# Side-chain recognition between a minibinder and a MarR regulator

The binder covered a largely helical surface on its target, a MarR-family DNA-binding transcriptional regulator from Ferrimonas. This surface combined a stretch of leucine, valine and alanine side chains with a group of aromatic rings and a scattering of charged and polar residues.

Target sequence: MALERHITRRWRELPQDAGMALSYGEYDYLQTLAELGSVRLSDLALEMRVSKPTASSMVKRLQAKGLLQRNACPEDGRASLLSLSESGRTLLNRDGETYARFVGELLAGLTEPEHQQLATLLQRMVQQSQSGQR

Starting binder, 65 residues: PEFDAAAFDRVASRAEATFQSVEEEAEEREEEELTEEEYARLIPEALVAVLSDFLRYFFHALHSQ

This is the structural model for those sequences.
């Protein structure tokens, strides 16, 4: 009871506008593109596990917002590569700072051994979630 | 709320990569192993990154309805 109320109160204190300028779908694409760098639409669609038309629709929306850019592929002038724009990278970083600050405050209440224990448990949970996938 | 398994897998994959990068940084200090103090610093940073991703994922799952 007391822990649940504490966590709920802390979540309500998160700045709504700082971390929620993007839908989760938009964030998911931008974060994925940040990790992949400069890639073709087909490669992005594969990573997102969506159809190429679905990825194209989201890319158009993000491009209209100025958050990604499209450049000609040096090796194939008919192909284009997608990457984050400067604005896209800035927004992605700002969006993440609110969550990171909140989590950092929660972790500051734990000891160093507790940090190590938590990391171990998280690694085990993550490994479990991926062991059933082929 | 609808479970987005593909999005969750991406969050989980980023978590694995984050913990792996801590191990890789230790390996890059090939002349010396990371001290307990350096390792104690890197773990909290990895936890922040991993938990922030999971928190964001679950927050949107609760609000998508």

The binder's first helix reached target residues including Asp28, Glu35, Arg49 and Val126. Its second helix lay against the target's Tyr24, Tyr27, Tyr99 and His115, among others.

All structures and binding changes described here were predicted by computation, not observed in experiments. Each round altered the template, meaning the best design so far, and its changes were carried forward only if the variant outperformed that template. Changed residues always belong to the binder.

## 1. Positions 9 and 11

Aspartate 9 was changed to methionine and valine 11 to alanine. Asp9 had formed a salt bridge with target Arg49 and a hydrogen bond with Gln133, while Val11 grazed target Tyr24. The variant underperformed badly in silico.

Met9 rested against target Ser129 and Gln133, and Ala11 still grazed Tyr24. Losing the charge pair probably outweighed contacts gained elsewhere, although the changes were not separated.

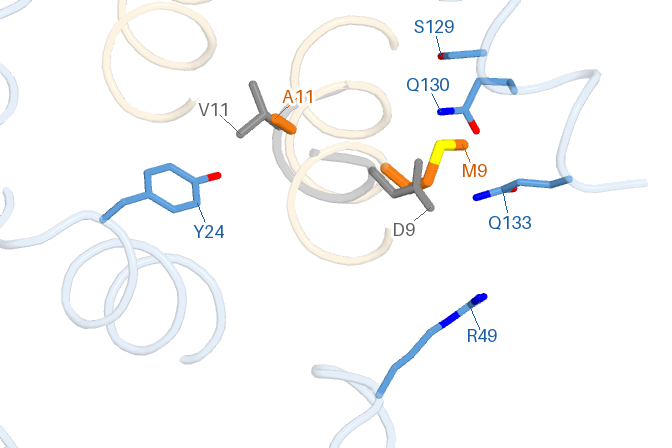
Aspartate 9 to methionine and valine 11 to alanine (old side chains gray, new orange), with target Tyr24, Arg49, Ser129 and Gln133 in blue. The close-ups each come from a single predicted structure, whose polar contacts are dashed; the description keeps to bonds found in a majority of the models.

## 2. Positions 39 and 56

This round changed tyrosine 39 to leucine and arginine 56 to lysine. Tyr39 had brushed target Gln116; Arg56 lay against target Tyr24, Tyr27 and Tyr99 and paired with Asp95. In silico, the variant underperformed the template.

Leu39 remained peripheral. Lys56 kept the salt bridge but lost Tyr24, suggesting that arginine's broad, flat guanidinium group suited the tyrosines better.

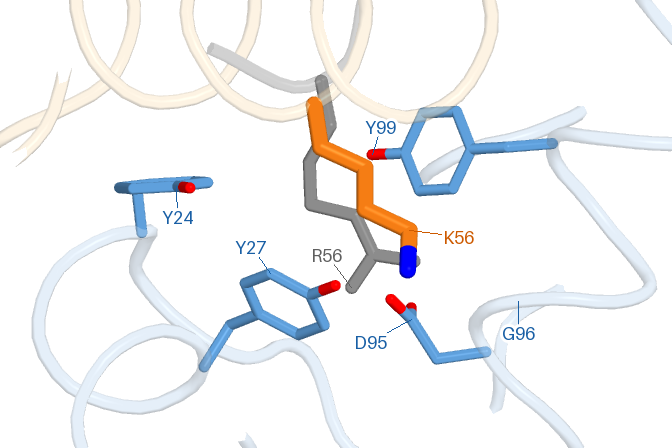
Arginine 56 to lysine, with target Tyr24, Tyr27, Asp95 and Tyr99.

## 3. Position 47

Leucine 47, seated on the second helix among target Leu107, His115, Leu118 and Ala119, was changed to phenylalanine. The result underperformed by a wide margin in silico.

The variant could not be placed reliably on the target. A rigid ring may have been too large for a space that accommodated leucine.

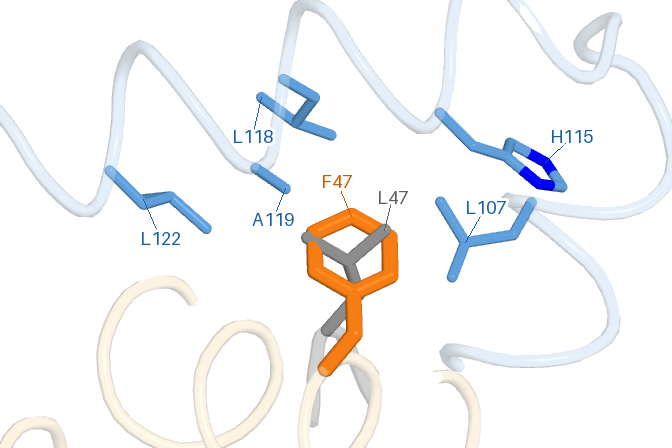
Leucine 47 to phenylalanine, with target Leu107, His115, Leu118 and Ala119.

## 4. Positions 53 and 60

Aspartate 53, hydrogen-bonded to target Tyr27, was changed to lysine, and histidine 60, resting on target Tyr24, to tryptophan. The pair underperformed in silico.

Trp60 kept the Tyr24 contact, but Lys53 only skimmed Tyr27, and binder Leu55 lost target Tyr99. Lysine's charged side chain cannot accept a hydrogen bond as aspartate can, which offered one possible explanation.

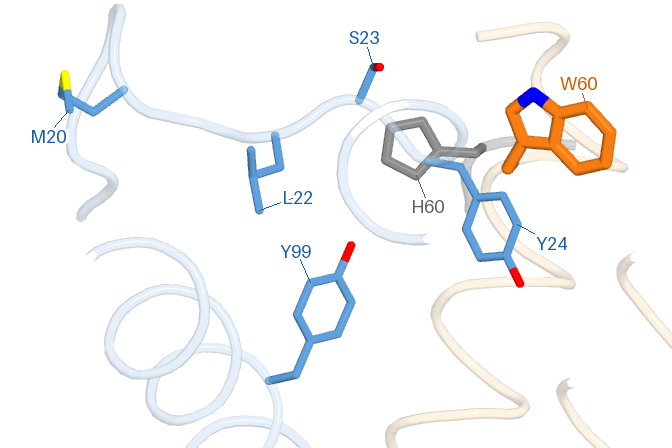
Histidine 60 to tryptophan, with target Ser23, Tyr24 and Tyr99.

## 5. Positions 14 and 59

The changes were arginine 14 to asparagine and phenylalanine 59 to glutamate. Arg14 had touched target Gln31 and formed a salt bridge with Glu35; Phe59 just reached target Tyr99. This variant underperformed in silico.

Asn14 made no lasting target contact, while Glu59 settled against target Trp11. The short, neutral asparagine was a likely liability, since it gave up the salt bridge.

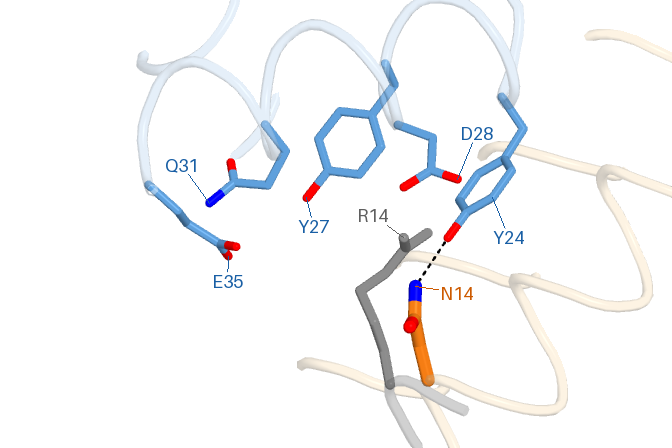
Arginine 14 to asparagine, with target Asp28, Gln31 and Glu35.

## 6. Position 44

Proline 44, in the second helix and in faint contact with target Leu107 and His115, was changed to arginine. The variant outperformed the template in silico and replaced it.

Arg44 packed against His115. That fuller contact may have helped, as may the removal of proline, which lacks the backbone amide hydrogen used in helical bonding.

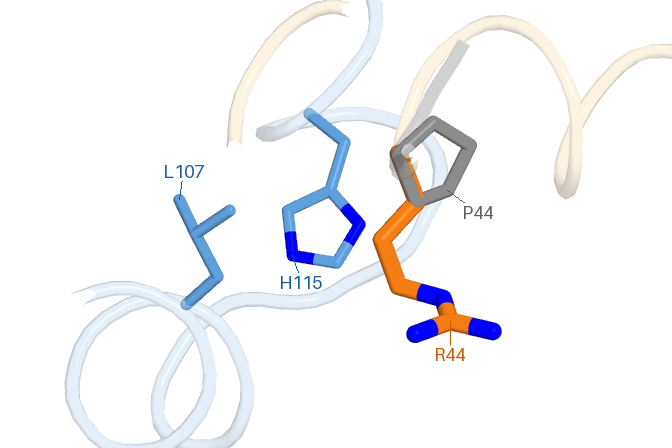
Proline 44 to arginine, with target Leu107 and His115.

## 7. Positions 34 and 59

Leucine 34 was changed to phenylalanine and phenylalanine 59 to glutamate. Leu34 occupied a loop with no persistent target contact; in this template, Phe59 lay against target Glu4 and Ile7. The combination outperformed in silico and became the template.

Phe34 stayed off the interface, whereas Glu59 met target Trp11 and hydrogen-bonded to Tyr99. That bond plausibly contributed, though an effect of the loop change could not be excluded. The result also pointed toward Asn14 as the problem in round 5.

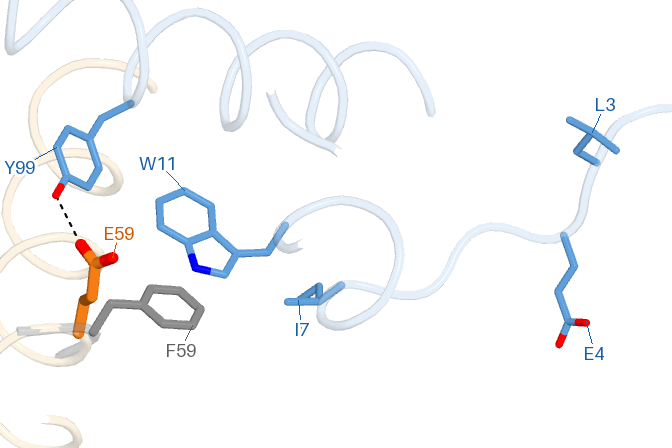
Phenylalanine 59 to glutamate, with target Glu4, Ile7, Trp11 and Tyr99.

## 8. Positions 1 and 28

Proline 1, at the binder's amino terminus, was changed to serine, and glutamate 28, in its first helix, to arginine. Neither had engaged the target consistently. The variant roughly matched the template in silico and was set aside.

The new residues were equally uninvolved, which probably explained the result.

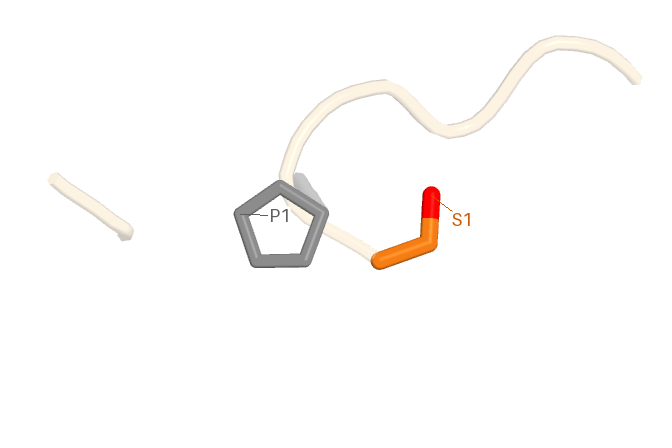
Proline 1 to serine, with no target residue near enough to draw.

## 9. Positions 6 and 57

Alanine 6, against target Arg49, was changed to valine, and tyrosine 57, against target Tyr24, to aspartate. Together they underperformed in silico.

Val6 retained its contact, but Asp57 scarcely reached Tyr24. Packing also lapsed between binder Asp9 and Arg49, and between binder Phe54 and target Val126. Exchanging an aromatic partner for a small carboxylate seemed the likelier cause.

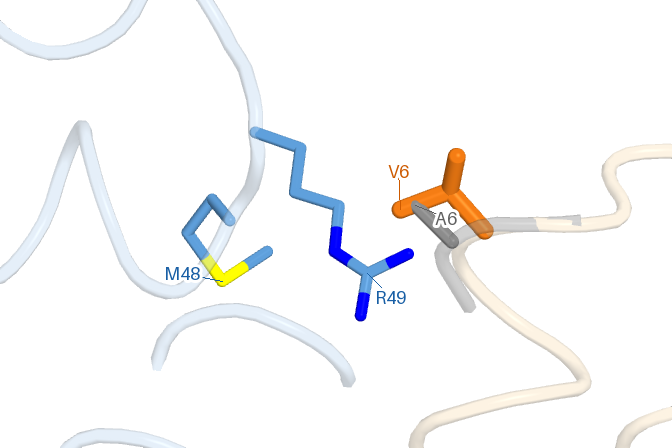
Alanine 6 to valine, with target Met48 and Arg49.

## 10. Positions 13 and 43

This round changed serine 13 to alanine and isoleucine 43 to valine. Ser13 had grazed target Gln130, and Ile43 rested on target His115 and Ala119. Performance in silico was essentially unchanged, so the template stood.

Ala13 made no sustained contact, while Val43 touched target His115 and Gln116. A slightly smaller branched side chain apparently sufficed.

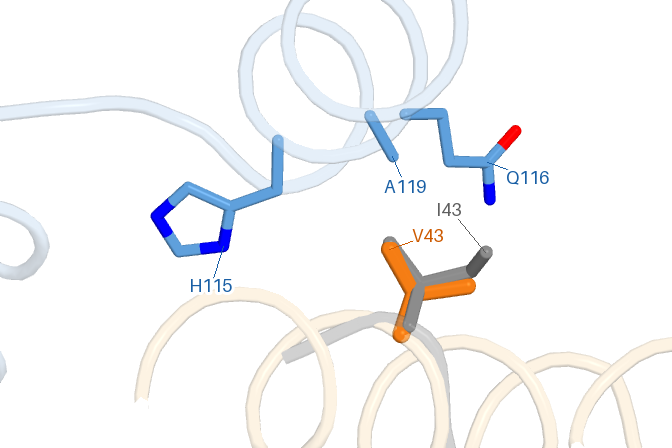
Isoleucine 43 to valine, with target His115, Gln116 and Ala119.

## 11. Positions 12 and 57

Alanine 12, touching target Gln130, was changed to valine, and tyrosine 57, touching target Tyr24, to phenylalanine. The variant ran about level with the template in silico and was not kept.

Phe57 preserved the ring contact. Val12 added target Val126 while binder Phe54 lost it, so gain and loss may have cancelled.

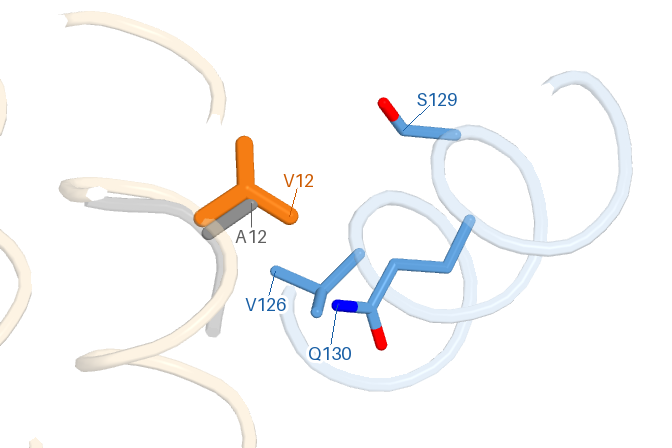
Alanine 12 to valine, with target Val126, Ser129 and Gln130.

## 12. Position 43

Isoleucine 43, which lay on target His115 and Ala119, was changed to alanine. In silico, this change underperformed.

Ala43 held no stable target contact, and neighbouring binder Ala40 lost target Glu112. Read alongside round 10, this suggested that valine was long enough to reach the surface but a lone methyl group was not.

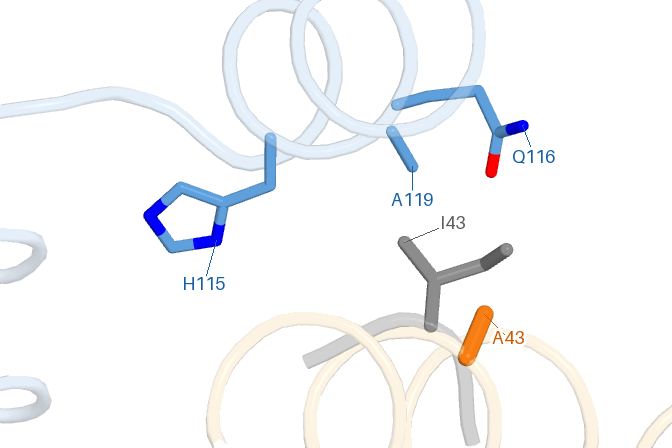
Isoleucine 43 to alanine, with target His115, Gln116 and Ala119.

## 13. Position 19

Phenylalanine 19 was changed to glutamine. From the first helix, its ring had pressed against target Ala119, Leu122 and Gln123. The variant underperformed severely in silico.

No dependable bound arrangement emerged. A polar amide was presumably a poor substitute on this largely nonpolar patch.

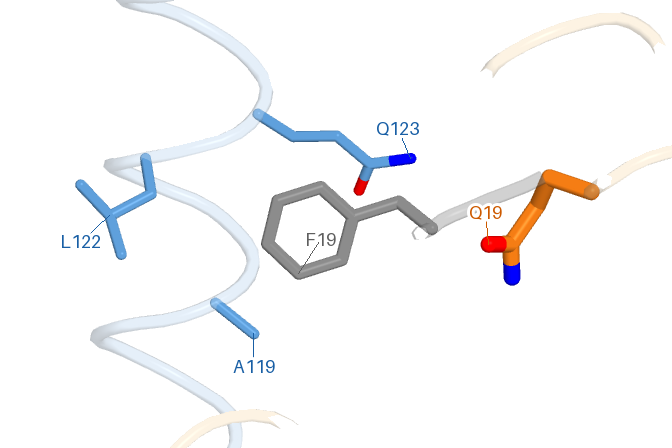
Phenylalanine 19 to glutamine, superimposed on the template's pose, with target Ala119, Leu122 and Gln123.

## 14. Position 57

Tyrosine 57, beside target Tyr24, was changed to phenylalanine on its own. It performed comparably in silico, and the template kept tyrosine.

Phe57 still lay against Tyr24. As in round 11, the hydroxyl group appeared dispensable while the ring remained.

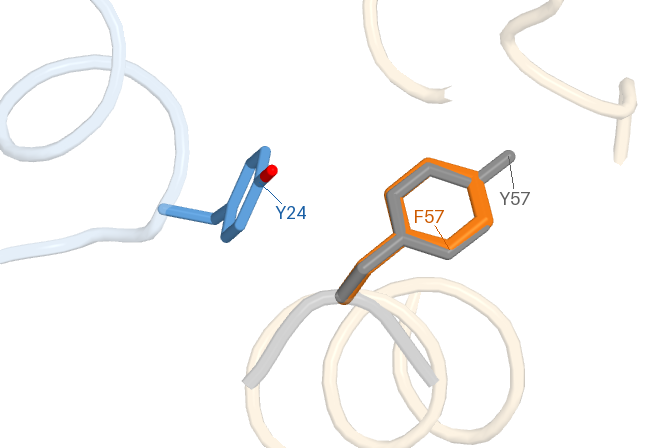
Tyrosine 57 to phenylalanine, with target Tyr24.

## 15. Positions 7 and 12

The changes were alanine 7 to methionine and alanine 12 to glutamate. Ala7 had brushed target Tyr24 and Asp28, and Ala12 sat against target Gln130. The variant underperformed the template in silico.

Met7 packed against Tyr24, and Glu12 hydrogen-bonded to target Ser129 and Gln130. However, binder Ala15 and Phe54 both lost target Val126. The new polar bonds, which compete with water, may not have repaid that lost nonpolar packing.

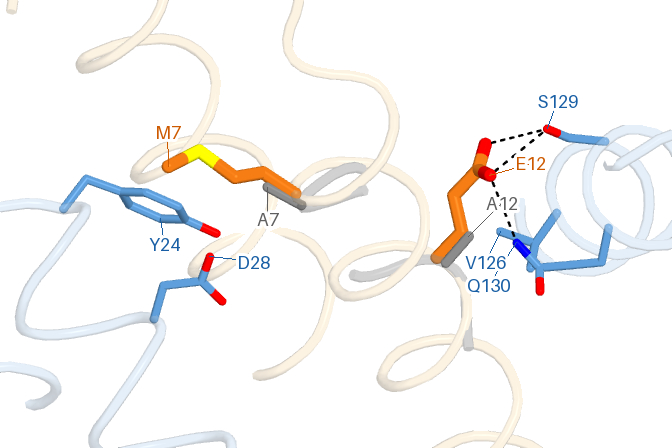
Alanine 12 to glutamate and alanine 7 to methionine, with target Tyr24, Val126, Ser129 and Gln130.

## 16. Position 19

Phenylalanine 19, in contact with target Ala119, Leu122 and Gln123, was changed to leucine. The outcome in silico was a near tie, leaving the template in place.

Leu19 reached the same residues. Its contrast with glutamine implied that hydrophobic bulk mattered here more than aromaticity.

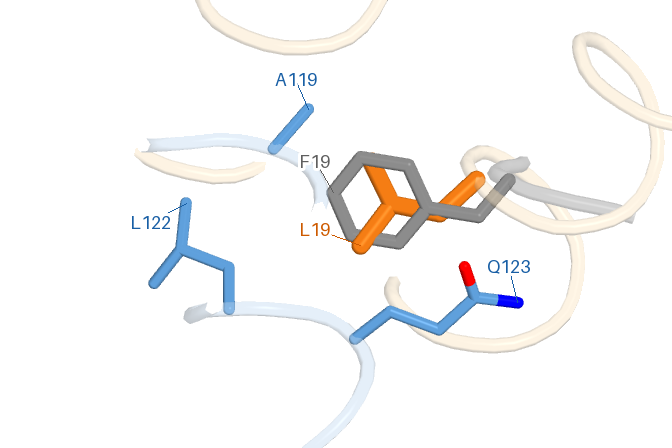
Phenylalanine 19 to leucine, with target Ala119, Leu122 and Gln123.

## 17. Positions 7 and 55

Alanine 7 was changed to isoleucine and leucine 55 to histidine. Ala7 had skimmed target Tyr24 and Asp28; Leu55 nestled among target Trp11, Tyr99 and Phe102. This pairing underperformed in silico.

Ile7 leaned on Tyr24, His55 kept leucine's neighbours, and binder Phe54 lost target Val126. Placing a polar imidazole among those rings may have been costly. Enlarging position 7, a feature shared with round 15, could also have been responsible.

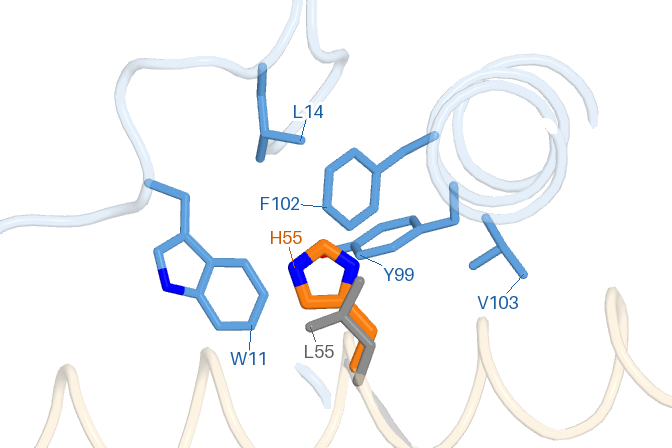
Leucine 55 to histidine, with target Trp11, Tyr99 and Phe102.

## 18. Position 14

Arginine 14, which touched target Gln31 and paired with Glu35, was changed to tryptophan. The substitution underperformed in silico.

Trp14 lay against Glu35 without a salt bridge, and binder Ala6 and Asp9 lost their packing against target Arg49. Bulk apparently could not replace a long, positively charged side chain.

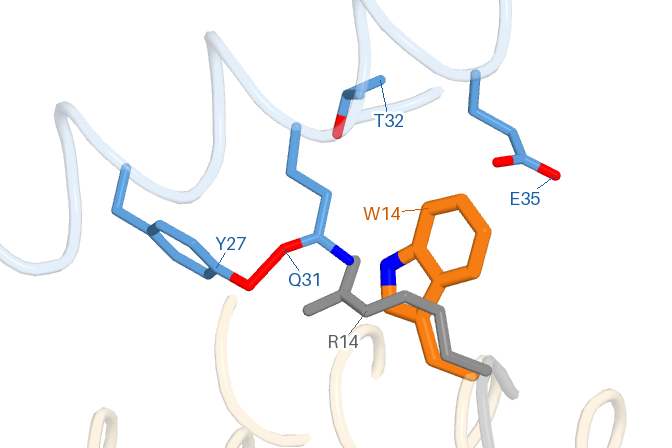
Arginine 14 to tryptophan, with target Gln31, Thr32 and Glu35.

## 19. Positions 14 and 56

Arginine 14 was changed to glutamine and arginine 56 to glutamate. They had formed salt bridges with target Glu35 and Asp95, respectively. In silico, the variant underperformed heavily.

Gln14 hardly reached Glu35. Glu56 touched target Tyr27 and Tyr99, hydrogen-bonding to the former, but brought negative charge close to Asp95. Binder Asp53 and Glu59 also lost their hydrogen bonds to those tyrosines. Repulsion probably compounded the loss of the salt bridges.

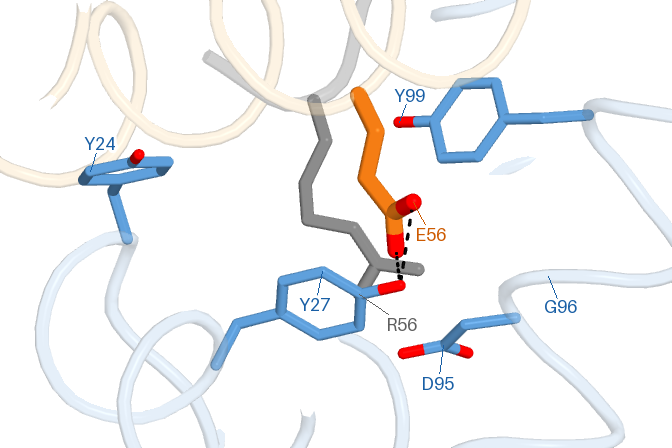
Arginine 56 to glutamate, with target Tyr24, Tyr27, Asp95 and Tyr99.

## The resulting design

The best design was the template established in round 7, carrying proline 44 to arginine, leucine 34 to phenylalanine and phenylalanine 59 to glutamate. It far outperformed the starting binder in silico, and its interface was predicted with confidence.

Final sequence: PEFDAAAFDRVASRAEATFQSVEEEAEEREEEEFTEEEYARLIREALVAVLSDFLRYFEHALHSQ

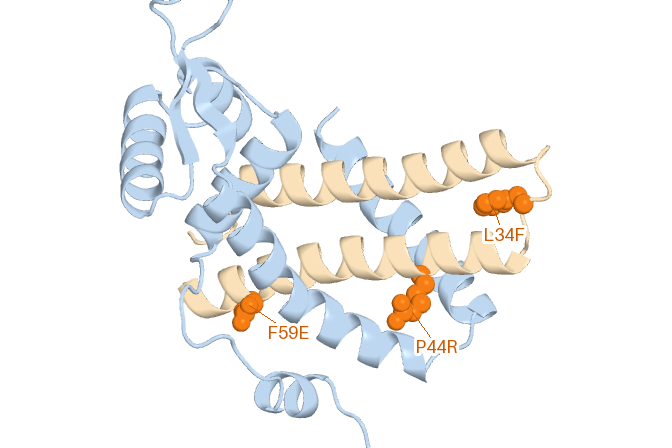
The whole final complex, with the target pale blue, the binder pale orange and side chains that differ from the start as orange spheres.

## What this target asked of a binder

The predictions favored well-sized nonpolar side chains along the target surface running from Leu107 to Val126. On the binder, these were leucine at 47, phenylalanine or leucine at 19, and isoleucine or valine at 43. Phenylalanine at 47 and glutamine at 19 carried large predicted penalties, and alanine at 43 a more moderate one. Tyrosine or phenylalanine at 57 suited target Tyr24. Keeping leucine at 55 was also favored, although that evidence came from a paired change.

Around this packing, the predictions favored complementary charges: binder Arg14 facing target Glu35 and, judging from paired changes, binder Arg56 facing target Asp95 and binder Asp9 facing target Arg49. Every variant that replaced one of these binder residues underperformed in silico. Arginine was preferred to proline at 44, and glutamate at 59, bonded to target Tyr99, was favored in company with phenylalanine at 34.

The changes to avoid, according to the predictions, were those that crowded, emptied or polarized the nonpolar contacts, removed a salt bridge, or set an acid beside target Asp95.